Side-chain replacements in a minibinder against a MADF domain-containing protein

The target is an arthropod MADF domain-containing protein, possibly a single domain of it. The binding site is mostly helical, with some loop residues, and combines many lysines and arginines with hydrophobic side chains. The binder is a helical minibinder of 69 residues. All structures and binding changes described here are computed, and none is measured in the laboratory.

Target sequence: MEWSSEVIMEFLDLYEGEPVIWNQHHKDRNQVYDAWKRIQNKISIECSLKELKKKKENLMATYRKLAMKVKNSSRSGAGTCEVYKPEWFAYDKMASFLNTVYTPRETKTTEVMVISY

Starting binder sequence: QLSEKEFYDSLFYAAYLIDQYKPNSSREKKAIKRILKSQMPHLSPKDVRRIFRRAMYQVFDDYEDDDDQ

Modelled complex:
Amino acid sequence: MEWSSEVIMEFLDLYEGEPVIWNQHHKDRNQVYDAWKRIQNKISIECSLKELKKKKENLMATYRKLAMKVKNSSRSGAGTCEVYKPEWFAYDKMASFLNTVYTPRETKTTEVMVISY
Amino acid sequence: QLSEKEFYDSLFYAAYLIDQYKPNSSREKKAIKRILKSQMPHLSPKDVRRIFRRAMYQVFDDYEDDDDQ
Repeated sequence: MEWSSEVIMEFLDLYEGEPVIWNQHHKDRNQVYDAWKRIQNKISIECSLKELKKKKENLMATYRKLAMKVKNSSRSGAGTCEVYKPEWFAYDKMASFLNTVYTPRETKTTEVMVISY
Repeated sequence: QLSEKEFYDSLFYAAYLIDQYKPNSSREKKAIKRILKSQMPHLSPKDVRRIFRRAMYQVFDDYEDDDDQ
């Protein structure tokens, strides 16, 4: 079943709040299951766990496809600012929290300011 | 060893391929690893397996590495 944009954004908010699912550091199967159950109980539509996971897979596939087009578009711009800008309403929301998964690791000592050179 | 940028670029590409092909069987998974080796020939076989496993975890929430990968 096709979700409205409002339901999709609701899902993405809930999904962002369950980092055990999308953060790879420590995936405990029971914690992941419980996280999906929490999303299922909170989302405004009736949806099985299988349907939620499938929808997440489709949203992530769309996001990665668009992000790949953004990355590749610098060649078509020929030195201009014509980088591909996704028009998908969910793109910026997904990028906002998934960038931490793809960000290169930095050495951290404490909550002292990170110095960039 | 792989630089951080090179590792994350490879990881992103692997996740993209996995989204496209949605491998389920061991044969399908091996085919993806073969594509990774072909497209990124500088990667060692161990790096290809590590990147593939990490990308599978990113695409599938409950992926189990119970095969010899």

In the starting model, binder helix 1 places Tyr8 against target residues Tyr102 to Pro104, Phe12 against a neighboring helical patch, and Asp9 and Asp19 in salt bridges. Binder helix 3 and the loop after it reach target residues including Gln24, Arg29, Trp36 and Lys56. Each design is made from, and compared with, the parent sequence, meaning the best one found up to that point.

1. V59Q: a far worse binder, by prediction. Binder Val59, at the end of helix 3, forms a backbone hydrogen bond with target Lys56, whereas the glutamine variant cannot be placed reliably on the target. Glutamine has the same backbone, so the difficulty may lie in fitting its longer side chain.

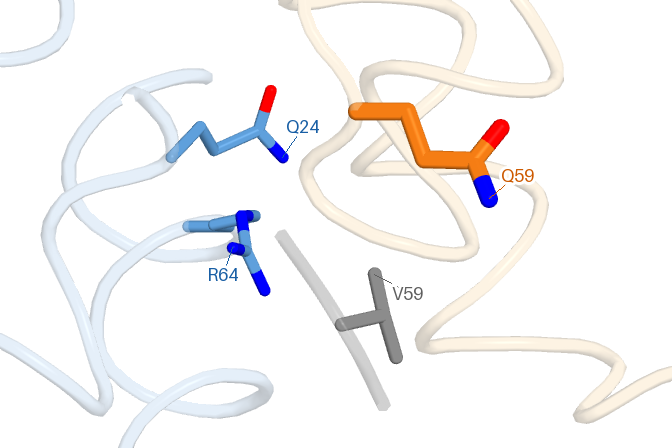
V59Q overlaid on the parent pose near target Gln24 and Arg64, with the old side chain in gray, the new one in orange and target residues in blue. In every panel, a dashed line is a polar contact in that particular model; the discussion ignores those that don't recur across predictions.

2. Versus the parent sequence, E64M is predicted to bind better. Binder Glu64, in the loop after helix 3, lies against target Arg29 and forms a salt bridge with it, while methionine makes no lasting contact. The contacts do not explain the gain, although they suggest that this salt bridge is dispensable. E64M is carried forward.

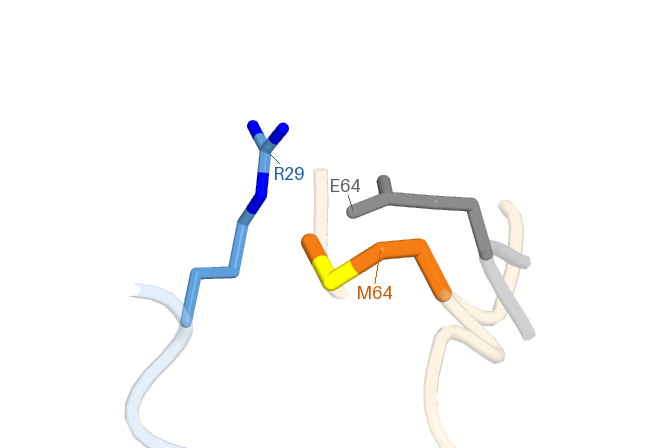
E64M beside target Arg29.

3. Carrying E4D/F12V, the design is expected to bind far more weakly than the parent sequence. In the parent, binder Glu4 has no stable partner, but Phe12 rests against target Arg64, Ala67, Met68 and Tyr102. The variant has no well-defined binding mode. Valine is plausibly too small to cover that patch, though the two replacements are not separated here.

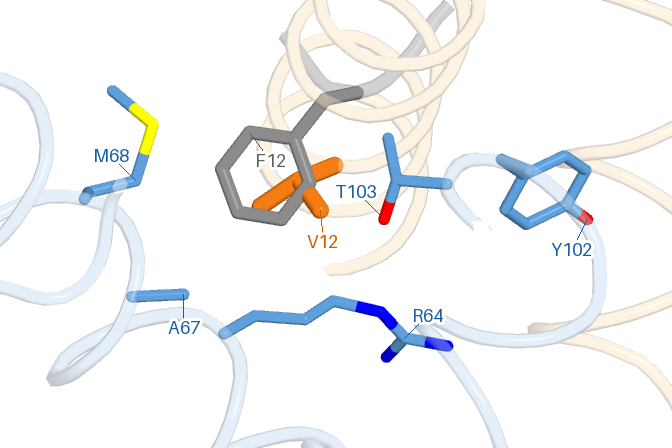
F12V with target Arg64, Ala67, Met68, Tyr102 and Thr103.

4. Against the parent sequence, V59T likely ties on predicted binding. Binder Thr59 keeps the backbone hydrogen bond to target Lys56, and the adjacent Phe60 gains contact with target Glu57. Threonine has nearly the size and branched shape of valine, which may be why it is tolerated where glutamine is not. The parent keeps Val59.

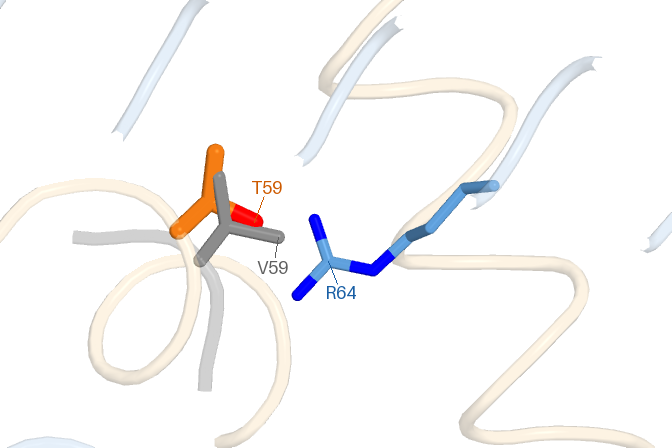
V59T beside target Arg64.

5. For modelled binding to the target, F12S is strongly detrimental. The binder loses the ring that spans target Arg64, Ala67, Met68 and Tyr102, and no dependable complex emerges. This replacement isolates position 12, and suggests that a small polar side chain cannot stand in for a broad hydrophobic surface.

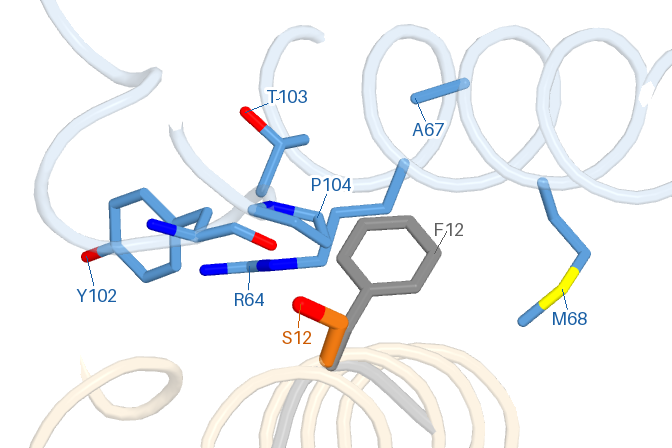
F12S overlaid on the parent pose, with target Arg64, Ala67, Met68 and Tyr102.

6. L11F, when placed in the parent sequence, favorably shifts predicted binding. Leu11 of binder helix 1 only grazes target Val101, whereas phenylalanine packs against target Tyr102. Binder Gln58 also gains a hydrogen bond to the backbone of target Trp22. The larger ring probably extends the aromatic cluster that binder Tyr8 and Phe12 form around the target tyrosine. L11F joins the parent sequence.

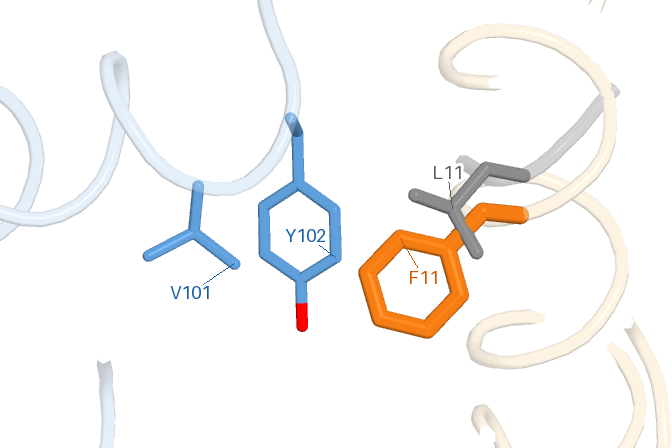
L11F with target Val101 and Tyr102.

7. V59K: a much poorer binder in the computed comparison. In this parent, binder Val59 lightly contacts target Lys56, Glu57 and Arg64, and with lysine the binder's placement becomes uncertain. Repulsion from the basic target residues may contribute, but neutral glutamine fares similarly, so excess length is the simpler shared explanation.

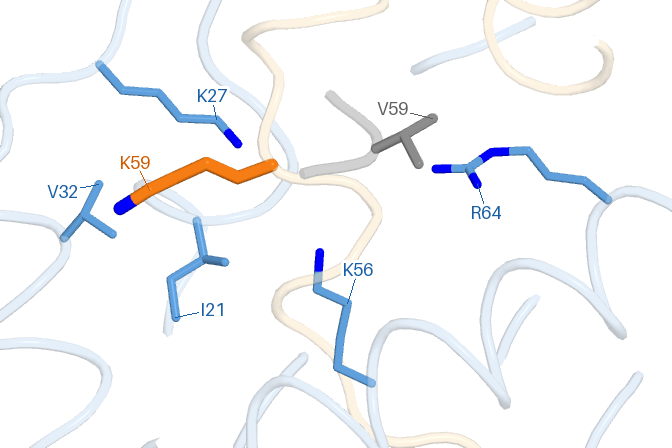
V59K overlaid on the parent pose, with target Ile21, Lys27, Val32, Lys56 and Arg64.

8. Compared with the parent sequence, A15G binds better in the model. Ala15 of binder helix 1 sits against target Arg64, which glycine only brushes. Binder Gln58 exchanges its hydrogen bond to target Trp22 for one to target Tyr102 and a backbone hydrogen bond with target Lys56. Glycine usually costs helix stability, but removing the methyl group may let the surfaces settle together more favorably. A15G is retained.

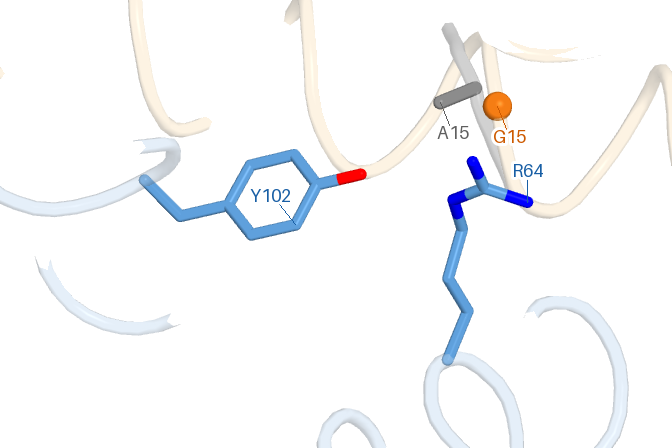
A15G with target Arg64 and Tyr102.

9. With K5A/S25V, the design is predicted to be a stronger binder than the parent sequence. Binder position 5, in helix 1, remains at the edge of target Pro104, and position 25, in helix 2, has no persistent contact before or after. Elsewhere, binder Lys22 approaches the like-charged target Arg64, binder Asp19 loses its packing against that arginine, and binder Gln58 loses its hydrogen bond to target Tyr102. These changes do not account for the gain, and neither replacement can be credited alone. Both are carried forward.

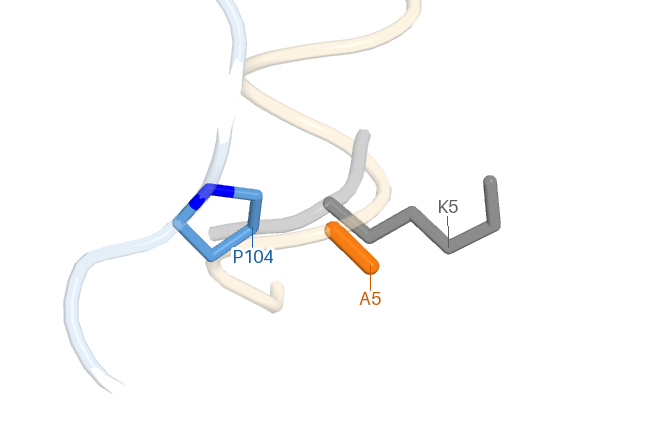
K5A beside target Pro104.

10. Against the parent sequence, F11L/V59T likely loses by a wide margin on computed binding. Binder Phe11 contacts target Val101 and Tyr102, while leucine keeps only the tyrosine, and binder Phe12 loses target Lys71. Binder Thr59 hydrogen-bonds to target Arg64 and, through the backbone, to target Lys56. Designs 4 and 6 point to the missing ring as the likelier cause, although they test these positions in earlier parents.

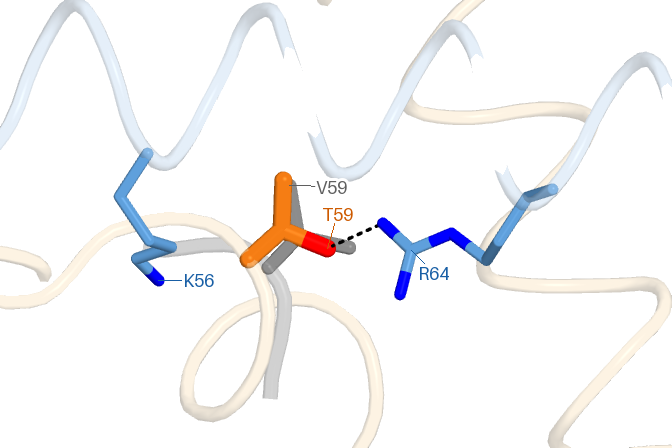
V59T with target Lys56 and Arg64.

11. For predicted binding, F60L is detrimental. The binder loop residue Phe60 lies against target Glu57, whereas leucine gives up that contact and only skims target Lys27. A flat ring probably covers the aliphatic part of the glutamate better than a smaller, branched side chain.

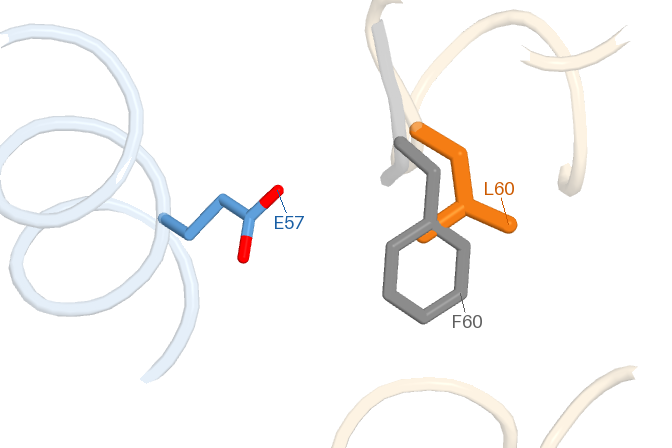
F60L beside target Glu57.

12. F12Q, introduced into the parent sequence, shifts modelled binding very unfavorably. Binder Phe12 contacts target Arg64, Ala67, Met68, Lys71 and Tyr102. Glutamine holds none of them steadily, and the binder moves on the target. As with serine, a polar side chain appears ill suited to a surface made largely of hydrocarbon groups.

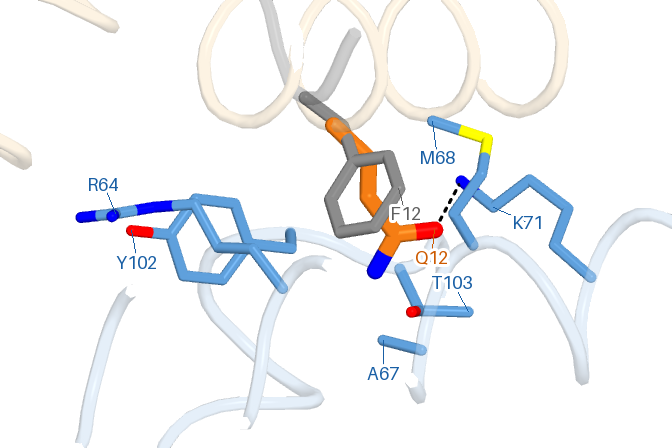
F12Q with target Arg64, Ala67, Met68, Lys71 and Tyr102.

13. M64H: a far worse predicted binder. Both methionine and histidine at this binder position make only glancing contact with target Arg29. Binder Gln58 regains its hydrogen bond to target Tyr102, and binder Lys22 is no longer close to target Arg64. Both changes look helpful, so the contacts leave this large loss unexplained.

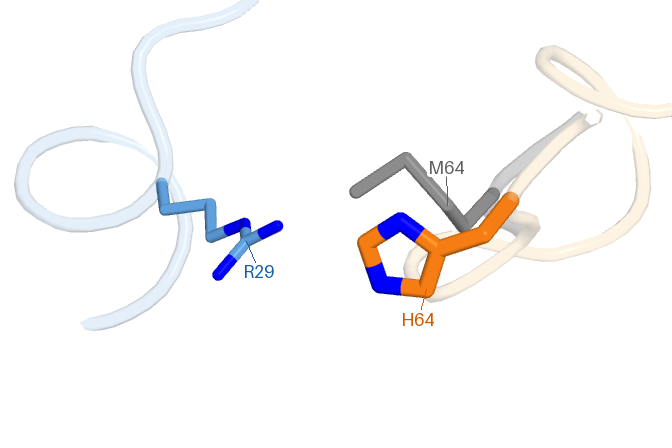
M64H beside target Arg29.

14. Versus the parent sequence, F12W is expected to bind far worse. Binder Trp12 keeps target Arg64 and Tyr102 but trades Ala67, Met68 and Lys71 for Met60 and Tyr63. Binder Asp9 gains packing against target Lys71, while binder Tyr8 and Phe11 both lose target Val101. The bulkier ring seems to sit differently and disturb its neighbors, so shape probably matters here as well as hydrophobicity.

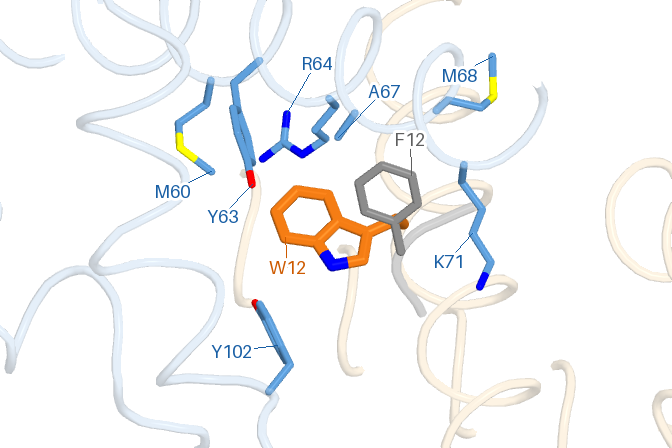
F12W with target Met60, Tyr63, Arg64, Ala67, Met68, Lys71 and Tyr102.

15. Carrying Y8D/F11W, the design is computed to be a much weaker binder than the parent sequence. Binder Tyr8 lies along target Val101 to Pro104, whereas aspartate scarcely reaches Thr103. Binder Trp11 keeps target Val101 but loses Tyr102. The binder changes position, bringing its Gln58, Asp61 and Met64 against target Tyr102, Lys56 and Arg29, respectively. Disruption of the aromatic cluster is a plausible cause, but the share of each replacement is unknown.

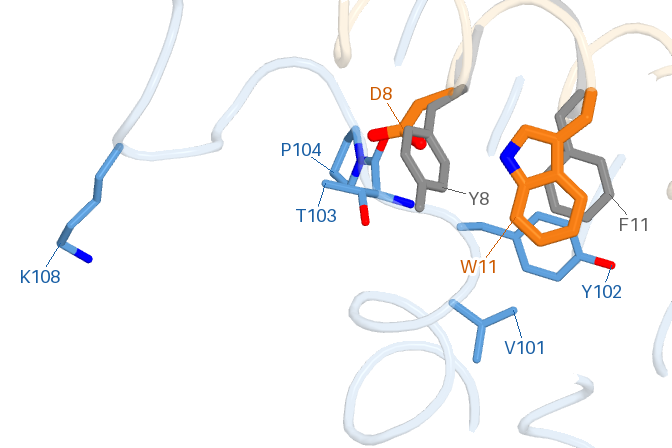
Y8D/F11W with target Val101, Tyr102, Thr103, Pro104 and Lys108.

16. Set against the parent sequence, D61L likely loses heavily on predicted binding. The binder loop residue Asp61 contacts target Trp36 and Lys53 and forms a salt bridge with target Lys56. With leucine, the model finds no convincing arrangement of the complex. Despite the nearby tryptophan, this lysine-rich region appears to favor a negative charge.

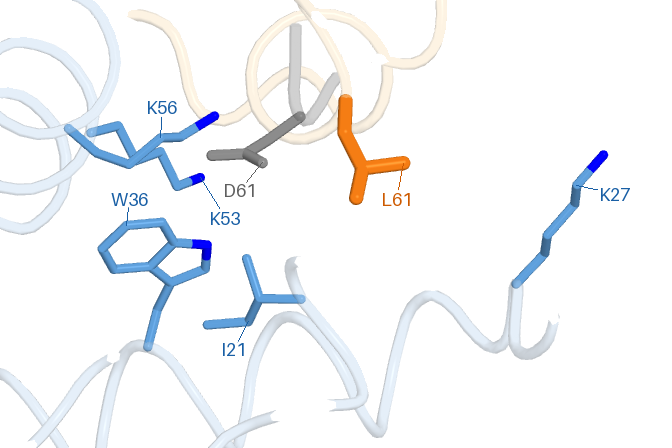
D61L with target Ile21, Lys27, Trp36, Lys53 and Lys56.

17. For computed binding to the target, D19W is highly detrimental. Asp19 of binder helix 1 sits against target Ala61 and pairs with target Arg64, and the tryptophan variant has no reliable docked position. Loss of the salt bridge, the bulk of the indole ring, or both may be responsible.

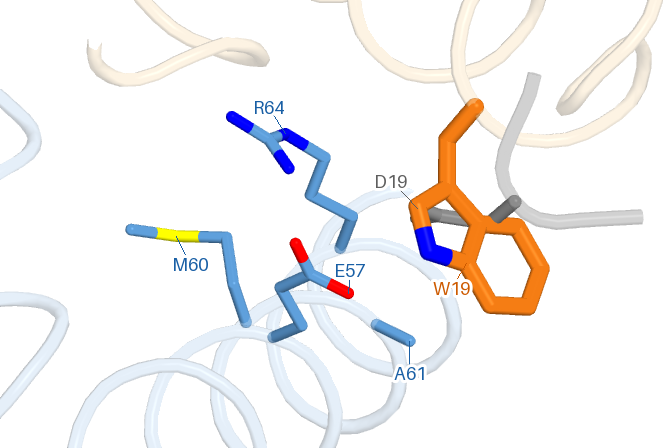
D19W with target Glu57, Met60, Ala61 and Arg64.

The best sequence overall is design 9, which carries K5A/L11F/A15G/S25V/E64M. It is predicted to bind far better than the starting binder, and its interface is modelled with confidence.

Final binder sequence: QLSEAEFYDSFFYAGYLIDQYKPNVSREKKAIKRILKSQMPHLSPKDVRRIFRRAMYQVFDDYMDDDDQ

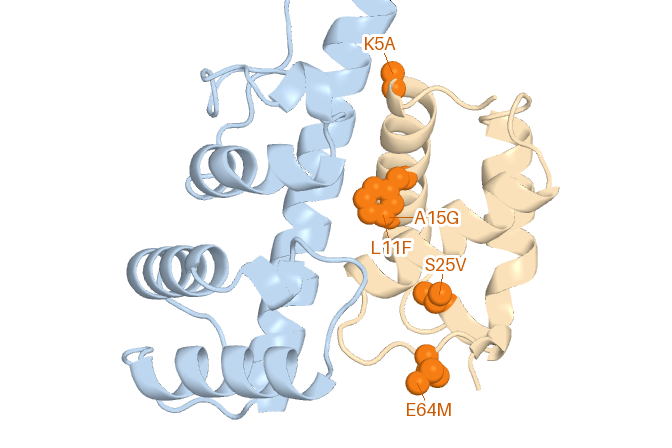
The whole final complex, with the target in pale blue, the binder in pale orange and side chains that differ from the start as orange spheres.

The predictions favor a binder whose first helix presents an aromatic face. Binder Tyr8 and Phe11 cover the region around target Val101 and Tyr102, Phe12 bridges that tyrosine and the target helix from Arg64 to Lys71, and Tyr13 and Tyr16 meet target Met68. Phenylalanine is preferred to leucine at binder position 11 and at loop position 60, and to every alternative tried at position 12. Acidic residues border this packing: binder Asp19 and Asp61 pair with target Arg64 and Lys56, while binder Asp9 and Asp62, which remain untested, pair with target Lys71 and Lys53.

The predictions also favor glycine over alanine at binder position 15, a compact branched residue at 59 and, for reasons the contacts do not show, methionine at 64. They argue against polar, small or oversized side chains at position 12, long ones at 59, and hydrophobic replacements for the aspartates at 19 and 61.